Interviewer: The target is a MerR family transcriptional regulator from Bacillota: MTQYTSGQFAKLANATLRTIRYYDKEGLLKPSFVASNGFRFYNDNDLIKLQQILLFKYLGFSLAEIKSMNLNDVDPLTLSNALFVQKKMVEEKIG

The starting nanobody, numbered sequentially along its chain: EVQLVESGGGVVQPGGSLRLSCVASRITIRFLSMAWYRQTPGNQRDWLATISFLGNTNYADSVKGRFTVSRDNAKNTVYLQMNSLRPEDTALYYCRDLLFNYWGQGTLVTVSS

Predicted complex (target, then binder):
Amino acid sequence: MTQYTSGQFAKLANATLRTIRYYDKEGLLKPSFVASNGFRFYNDNDLIKLQQILLFKYLGFSLAEIKSMNLNDVDPLTLSNALFVQKKMVEEKIG
Amino acid sequence: EVQLVESGGGVVQPGGSLRLSCVASRITIRFLSMAWYRQTPGNQRDWLATISFLGNTNYADSVKGRFTVSRDNAKNTVYLQMNSLRPEDTALYYCRDLLFNYWGQGTLVTVSS
Repeated sequence: MTQYTSGQFAKLANATLRTIRYYDKEGLLKPSFVASNGFRFYNDNDLIKLQQILLFKYLGFSLAEIKSMNLNDVDPLTLSNALFVQKKMVEEKIG
Repeated sequence: EVQLVESGGGVVQPGGSLRLSCVASRITIRFLSMAWYRQTPGNQRDWLATISFLGNTNYADSVKGRFTVSRDNAKNTVYLQMNSLRPEDTALYYCRDLLFNYWGQGTLVTVSS
């Protein structure tokens, strides 16, 4: 399992380090482990969850709503179908 | 099934250029952040570049200024423009979707004199 420092993770994900730290503090996305020296590490599963969070924010969900969804347990294909339906509903309301 | 298919690899001399393509099928890339990686034998896949679903880009220091990632959502395709190629850029190049974690099978780039 590939592991990333917080800085590497932010860069890879096109997110700011401030955002990564904020999500940790809010319990929305916690590092996969914390080393004995306090360094935080994220893995590929965390990367996937971050991308889901960023997409849900783009679609207009609040952080509270995203947090209640428990994204760690959602099958990716099921999530893709749900997001497609939600996106279609938003686009129809706008258009 | 979802597939990512890379193409555009080949043999090129040092200093040369190549453009890689990654075409997605059975999934739209419109809401996907996409990334390019490369791998040499016996090593882990190395991250090279990411393009977010909003079009923002980031690069590994080893390729910044030489490689450019771009996307064409209408063609469901992500590109990697590689300029000023060096022998150490020889590798198998993969595209990856960062939302659902699909990977392509890779396209080989060989840089040799």

Designer: All structures and binding effects here are predictions, and none has been measured.

Interviewer: What does T28N do in the binder's CDR1?

Designer: T28 has no stable contact with the target. Predicted binding is unchanged, and the asparagine only grazes the target's S80 and F84, apparently too little to matter. The starting design remains the current lead.

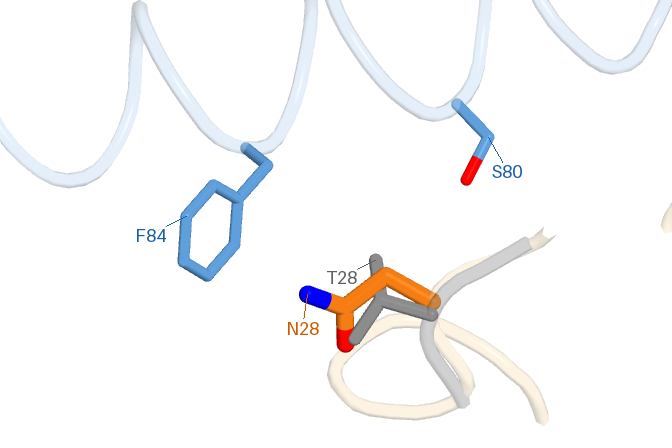
T28N near target S80 and F84, with the old binder overlaid on the new pose: old side chain gray, new orange, target blue. The close-ups each come from a single predicted structure, whose polar contacts are dashed; the description keeps to bonds found in a majority of the models.

Interviewer: What about R30G+F31L+S33I, also in CDR1?

Designer: R30 forms a salt bridge with the target's E91, F31 rests against its L55 and K87, and S33 hydrogen-bonds to its Q51. This variant is disfavored by the calculation. L31 finds hydrophobic partners, but glycine and isoleucine give up both polar links, a possible cost.

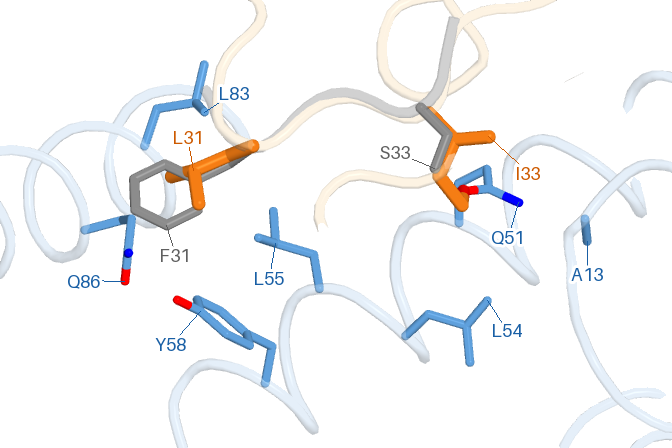
R30G+F31L+S33I, shown at positions 31 and 33 with target Q51, L55, Y58 and L83.

Interviewer: And F31I+F53W?

Designer: Besides F31's contacts, F53 in CDR2 lies against the target's L54, L55 and Y58. Predicted binding is stronger, making this the current lead. I31 nestles among target S80, L83, F84 and K87, while the larger W53 adds K87 to its partners. Broader packing probably helps, though the swaps share the credit.

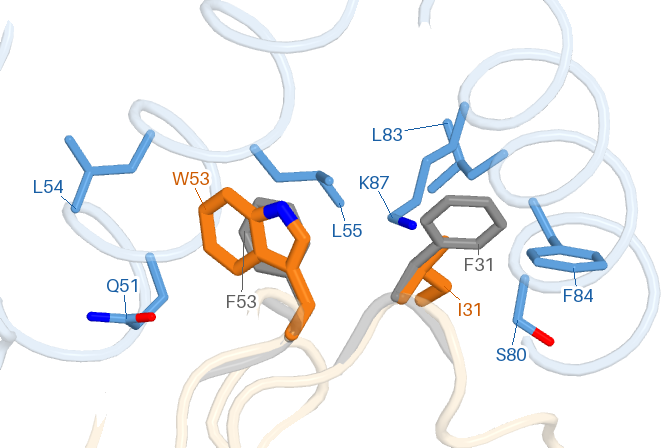
F31I+F53W near target L55, L83, F84 and K87, with the old binder overlaid on the new pose.

Interviewer: How does T28N fare on this background?

Designer: T28 now touches the target's S80. The swap is favored by the calculation and carried forward. N28 hydrogen-bonds to the S80 backbone and to neighboring N81. The preceding swaps seem to have brought the loop close enough to use the amide.

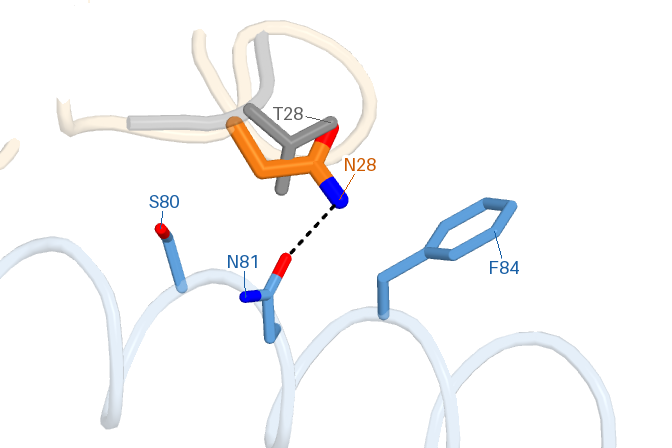
T28N with target S80, N81 and F84.

Interviewer: What happens in CDR3 with L99G+Y102S?

Designer: L99 contacts the target's Q52, L55 and L71, and Y102 leans on its P76. Predicted binding is sharply reduced. G99 keeps only a backbone hydrogen bond to Q52, and S102 loses steady contact. Removing two large side chains likely leaves hydrophobic surface uncovered.

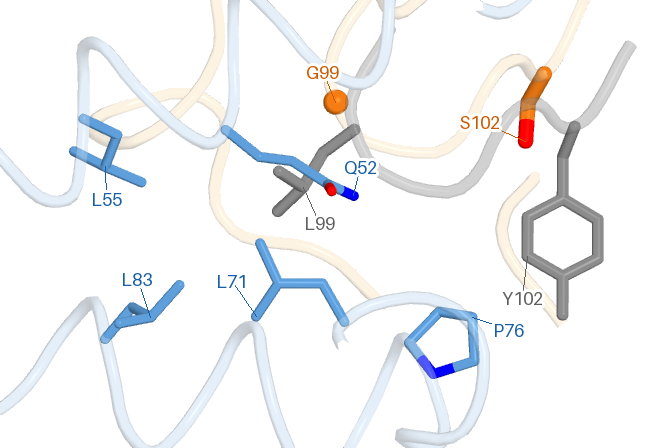
L99G+Y102S with target Q52, L55, L71 and P76.

Interviewer: Take T50I+N56V+N101R next.

Designer: In CDR2, T50 hydrogen-bonds to the target's L12 backbone and N56 brushes its N14; in CDR3, N101 meets its I48. Predicted binding is unchanged, so the current lead stands. I50 packs against target Q51, V56 against N14 and R101 against I48. The added packing may offset the lost hydrogen bond.

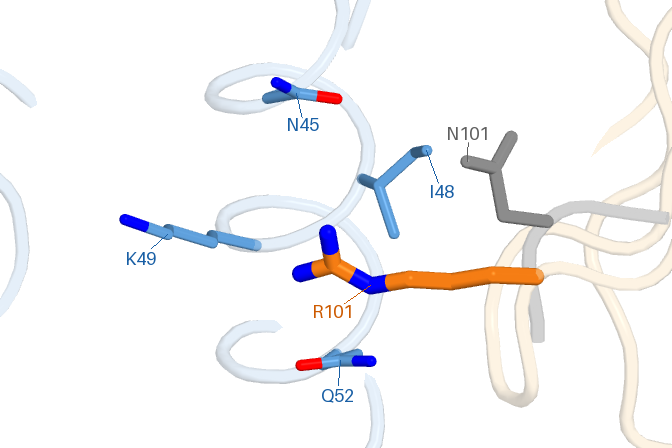
N101R with target N45, I48, K49 and Q52.

Interviewer: And I31L+N101Q?

Designer: I31 now touches the target's L55, S80, L83, F84 and K87, while N101 sits on its I48. The calculation disfavors the pair. Q101 retains I48, but the pose shifts and L31 contacts only target L55 and Y58. CDR1's retreat from the helix around S80 may be responsible.

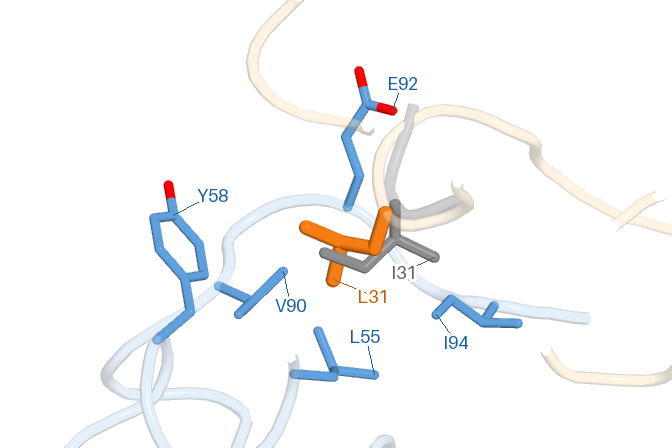
I31L near target L55 and Y58, with the old binder overlaid on the new pose.

Interviewer: What follows from N28H+N58P+Y59L?

Designer: N28 bonds to the target's S80 and N81. In CDR2, N58 hydrogen-bonds to target K11 and N14, and Y59's backbone to K11. Predicted binding is weaker. H28 and L59 preserve their bonds, whereas proline cannot replace those of N58. That is one plausible cause, alongside lost packing on target P76 and L71.

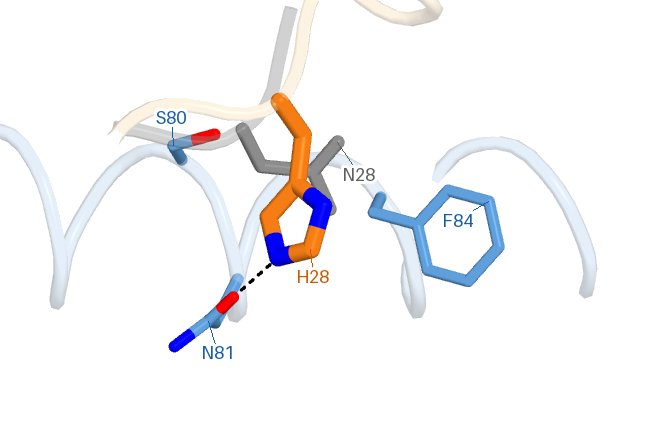
N28H with target S80, N81 and F84.

Interviewer: How about N28Q+N56H+D97Y?

Designer: Unlike the well-bonded N28, N56 and CDR3's D97 only skim the target, at N14 and I48 respectively. This variant is strongly disfavored by the calculation. Q28 loses both hydrogen bonds, H56 stays marginal and Y97 finds no steady partner. Glutamine may be too long here, though the other swaps could contribute.

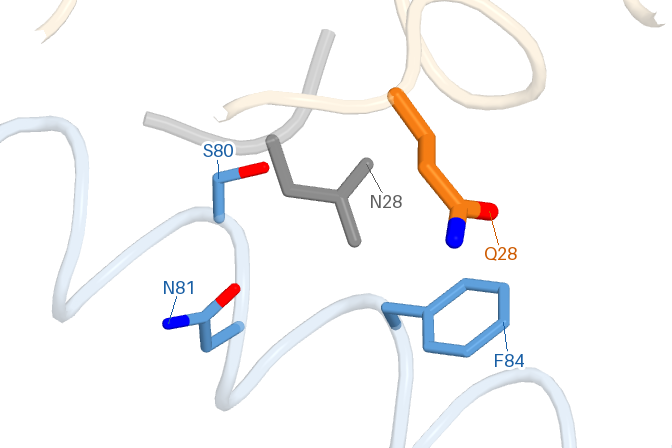
N28Q with target S80, N81 and F84.

Interviewer: What does R96K do in CDR3?

Designer: R96 has a salt bridge to the target's D44. Predicted binding holds steady, and arginine stays. Lysine hardly reaches target D44 and I48, suggesting that the bridge is dispensable or that a new bond from the binder's Y37 to the target's Y4 compensates.

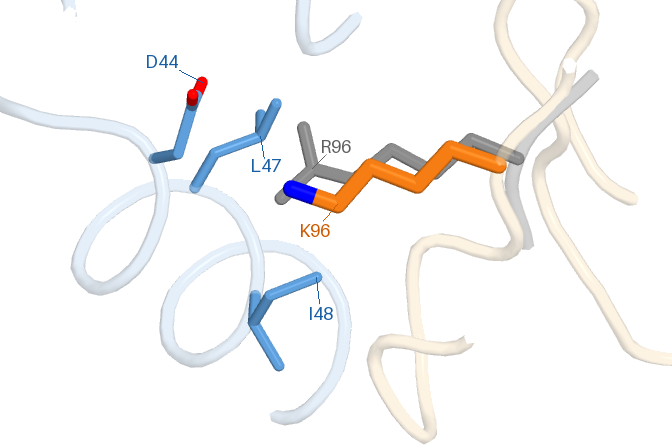
R96K with target D44, L47 and I48.

Interviewer: And S52F in CDR2?

Designer: S52 makes only faint contact with the target's N14. Predicted binding is improved, and this becomes the current lead. The ring packs against target A13, N14 and Q51, probably filling space that serine leaves empty.

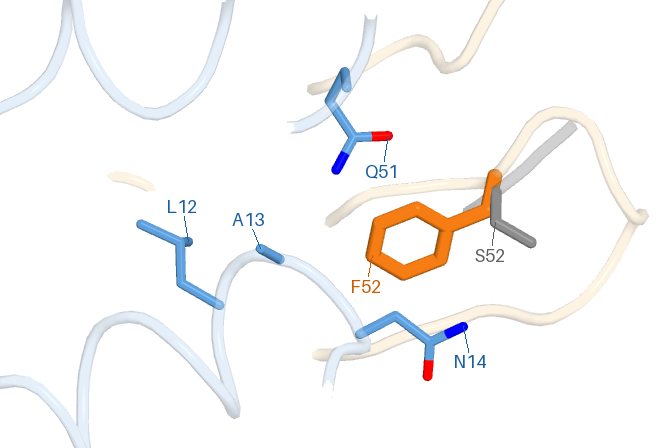
S52F with target L12, A13, N14 and Q51.

Interviewer: What about I27M+L32V+N101G?

Designer: In CDR1, I27 rests on the target's P76 and L32 has no steady partner; N101 still meets its I48. The calculation favors this variant, and all three swaps are kept. Their own contacts are faint or absent and don't explain it. The framework may settle closer, since binder Y37, Q44 and R45 gain contacts with target D44, M1 and T2, respectively.

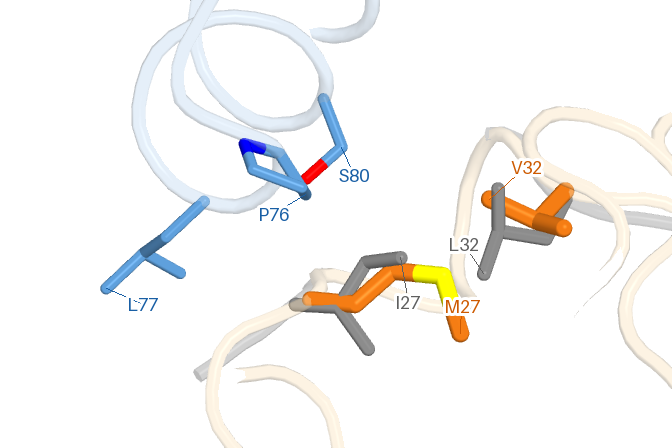
I27M+L32V, two of the swaps, with target P76, L77 and S80.

Interviewer: What is the effect of R26G in CDR1?

Designer: R26 and the target's L77 share a hydrogen bond between their backbones. Predicted binding is unchanged, and the swap is not kept. Glycine makes the same bond, which likely explains the tolerance.

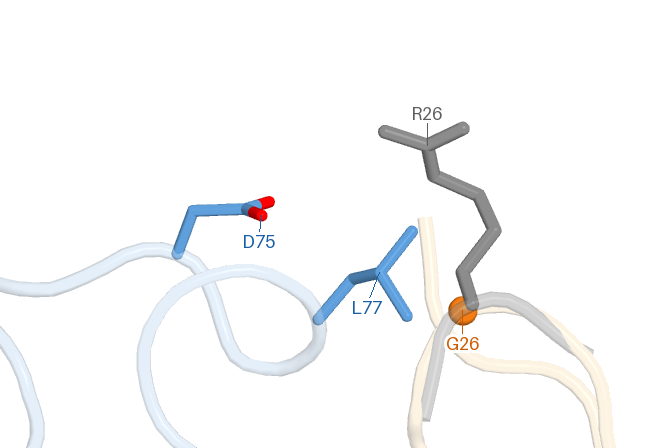
R26G with target D75 and L77.

Interviewer: And N28T+I31F, restoring the starting residues?

Designer: N28 and I31 together hold the target's helix from S80 to K87. Predicted binding is much weaker. T28 touches only target F84, and F31 only K87. Losing both the hydrogen bonds and the close packing probably loosens CDR1.

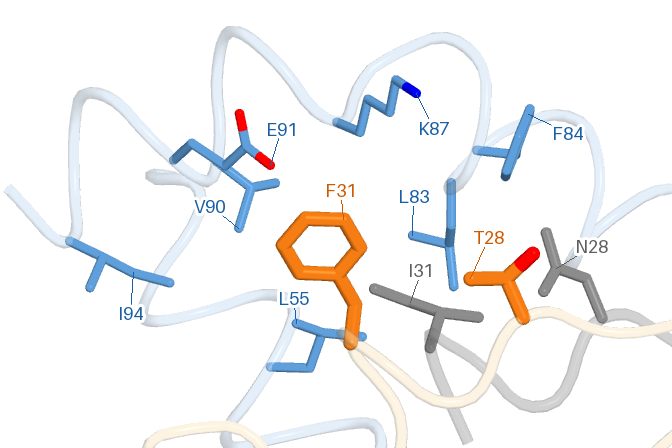
N28T+I31F with target L55, L83, F84 and K87.

Interviewer: How does R26H+S33Y do?

Designer: R26 has its backbone bond to the target's L77, and S33 its hydrogen bond to Q51. The calculation strongly disfavors the pair. H26 keeps the bond, but Y33 merely packs against Q51, and framework contacts with target D44 and M1 disappear. Tyrosine may be too bulky, though it isn't tested alone.

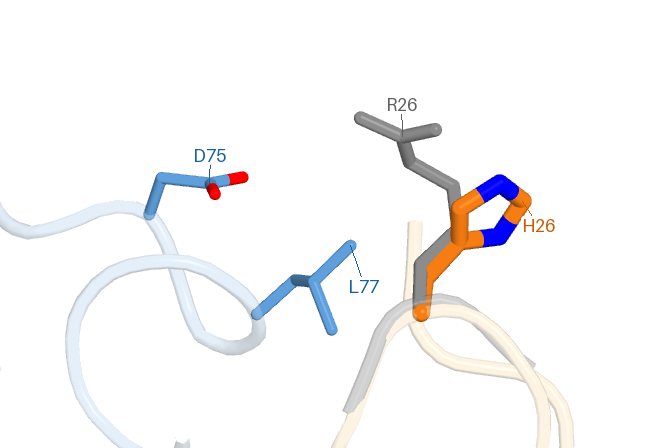
R26H with target D75 and L77.

Interviewer: Consider R26V+M27F+F52L.

Designer: R26 bonds to the target's L77, M27 grazes its L77 and S80, and F52 covers its A13, N14 and Q51. Predicted binding is greatly reduced. V26 trades the bond for packing, F27 barely reaches S80, and L52 retains only N14. The binder's N28 also loses its bond to target N81, so both loops probably suffer.

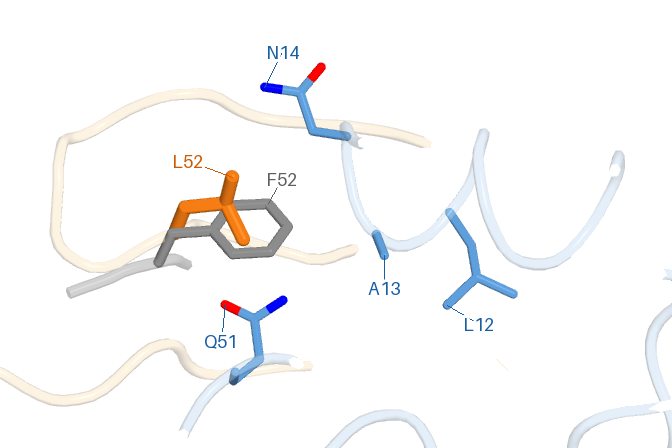
F52L with target L12, A13, N14 and Q51.

Interviewer: What about D97E?

Designer: D97 only brushes the target's I48. Predicted binding is weaker. Glutamate brushes it too, so direct contacts offer no explanation. The binder's Y102 leaves target P76, hinting at a change in CDR3's shape.

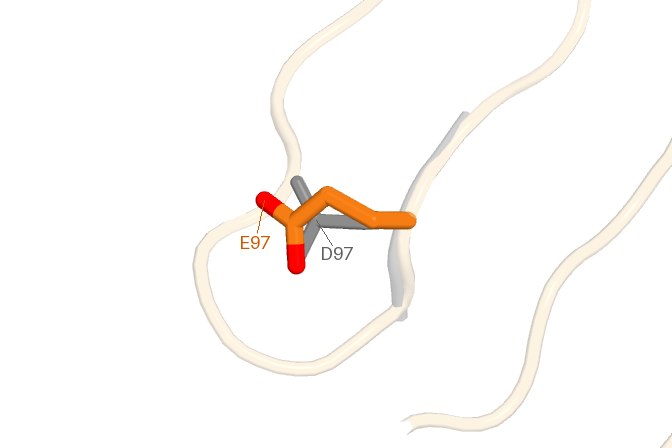
D97E, with no target residue close enough to draw.

Interviewer: And W53F?

Designer: W53 lies against the target's L55, Y58 and K87. Predicted binding is about the same, and tryptophan stays. Phenylalanine covers target L54, L55 and Y58, so either ring seems adequate. That suggests F31I mattered more in the earlier pairing.

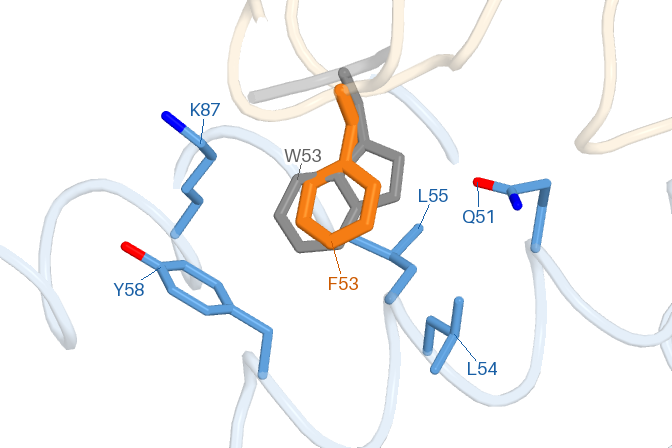
W53F with target L54, L55, Y58 and K87.

Interviewer: What does I31L do alone?

Designer: I31 spans the target's L55, S80, L83, F84 and K87. The swap is disfavored by the calculation. Leucine lets go of L55 and S80. Since the two residues are isomers, isoleucine's branch near the backbone probably suits this site better.

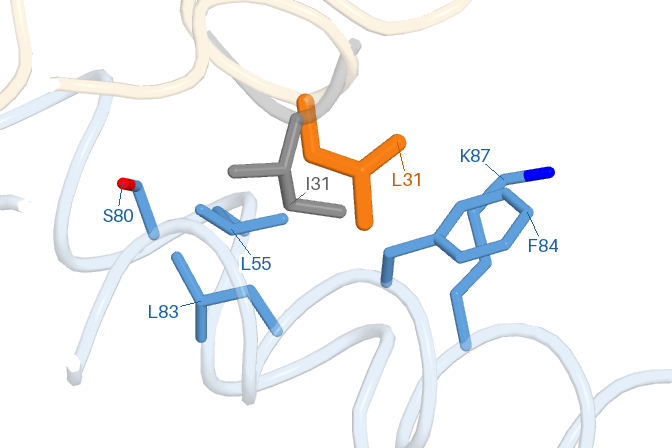
I31L with target L55, S80, L83, F84 and K87.

Interviewer: Which design comes out best overall?

Designer: The one carrying I27M+T28N+F31I+L32V+S52F+F53W+N101G. Its modelled interface is confident, and predicted binding is far stronger than at the start.

Its sequence is: EVQLVESGGGVVQPGGSLRLSCVASRMNIRIVSMAWYRQTPGNQRDWLATIFWLGNTNYADSVKGRFTVSRDNAKNTVYLQMNSLRPEDTALYYCRDLLFGYWGQGTLVTVSS

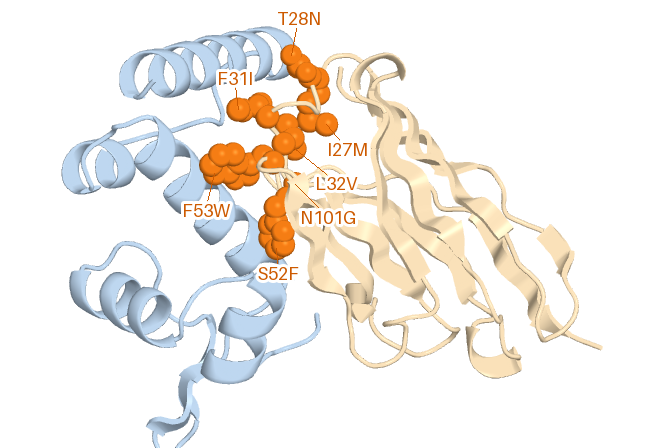
The final complex, target pale blue and binder pale orange, with side chains that differ from the start as orange spheres.

Interviewer: What does this target want from a binder?

Designer: The predictions favor isoleucine at binder position 31, against the target's L55, L83 and F84, together with asparagine at 28 to hydrogen-bond to its S80 and N81. In CDR2, they favor phenylalanine at 52 over target A13, N14 and Q51, and accept either tryptophan or phenylalanine at 53 against L55 and Y58. The binder's R26 and R96 look replaceable, at least by glycine and lysine respectively.

The calculation argues against leucine at 31 and glutamate at 97. Less certainly, because those swaps come in groups, it favors keeping the binder's small, polar S33 beside target Q51, its hydrogen-bonding N58, and the large side chains of L99 and Y102.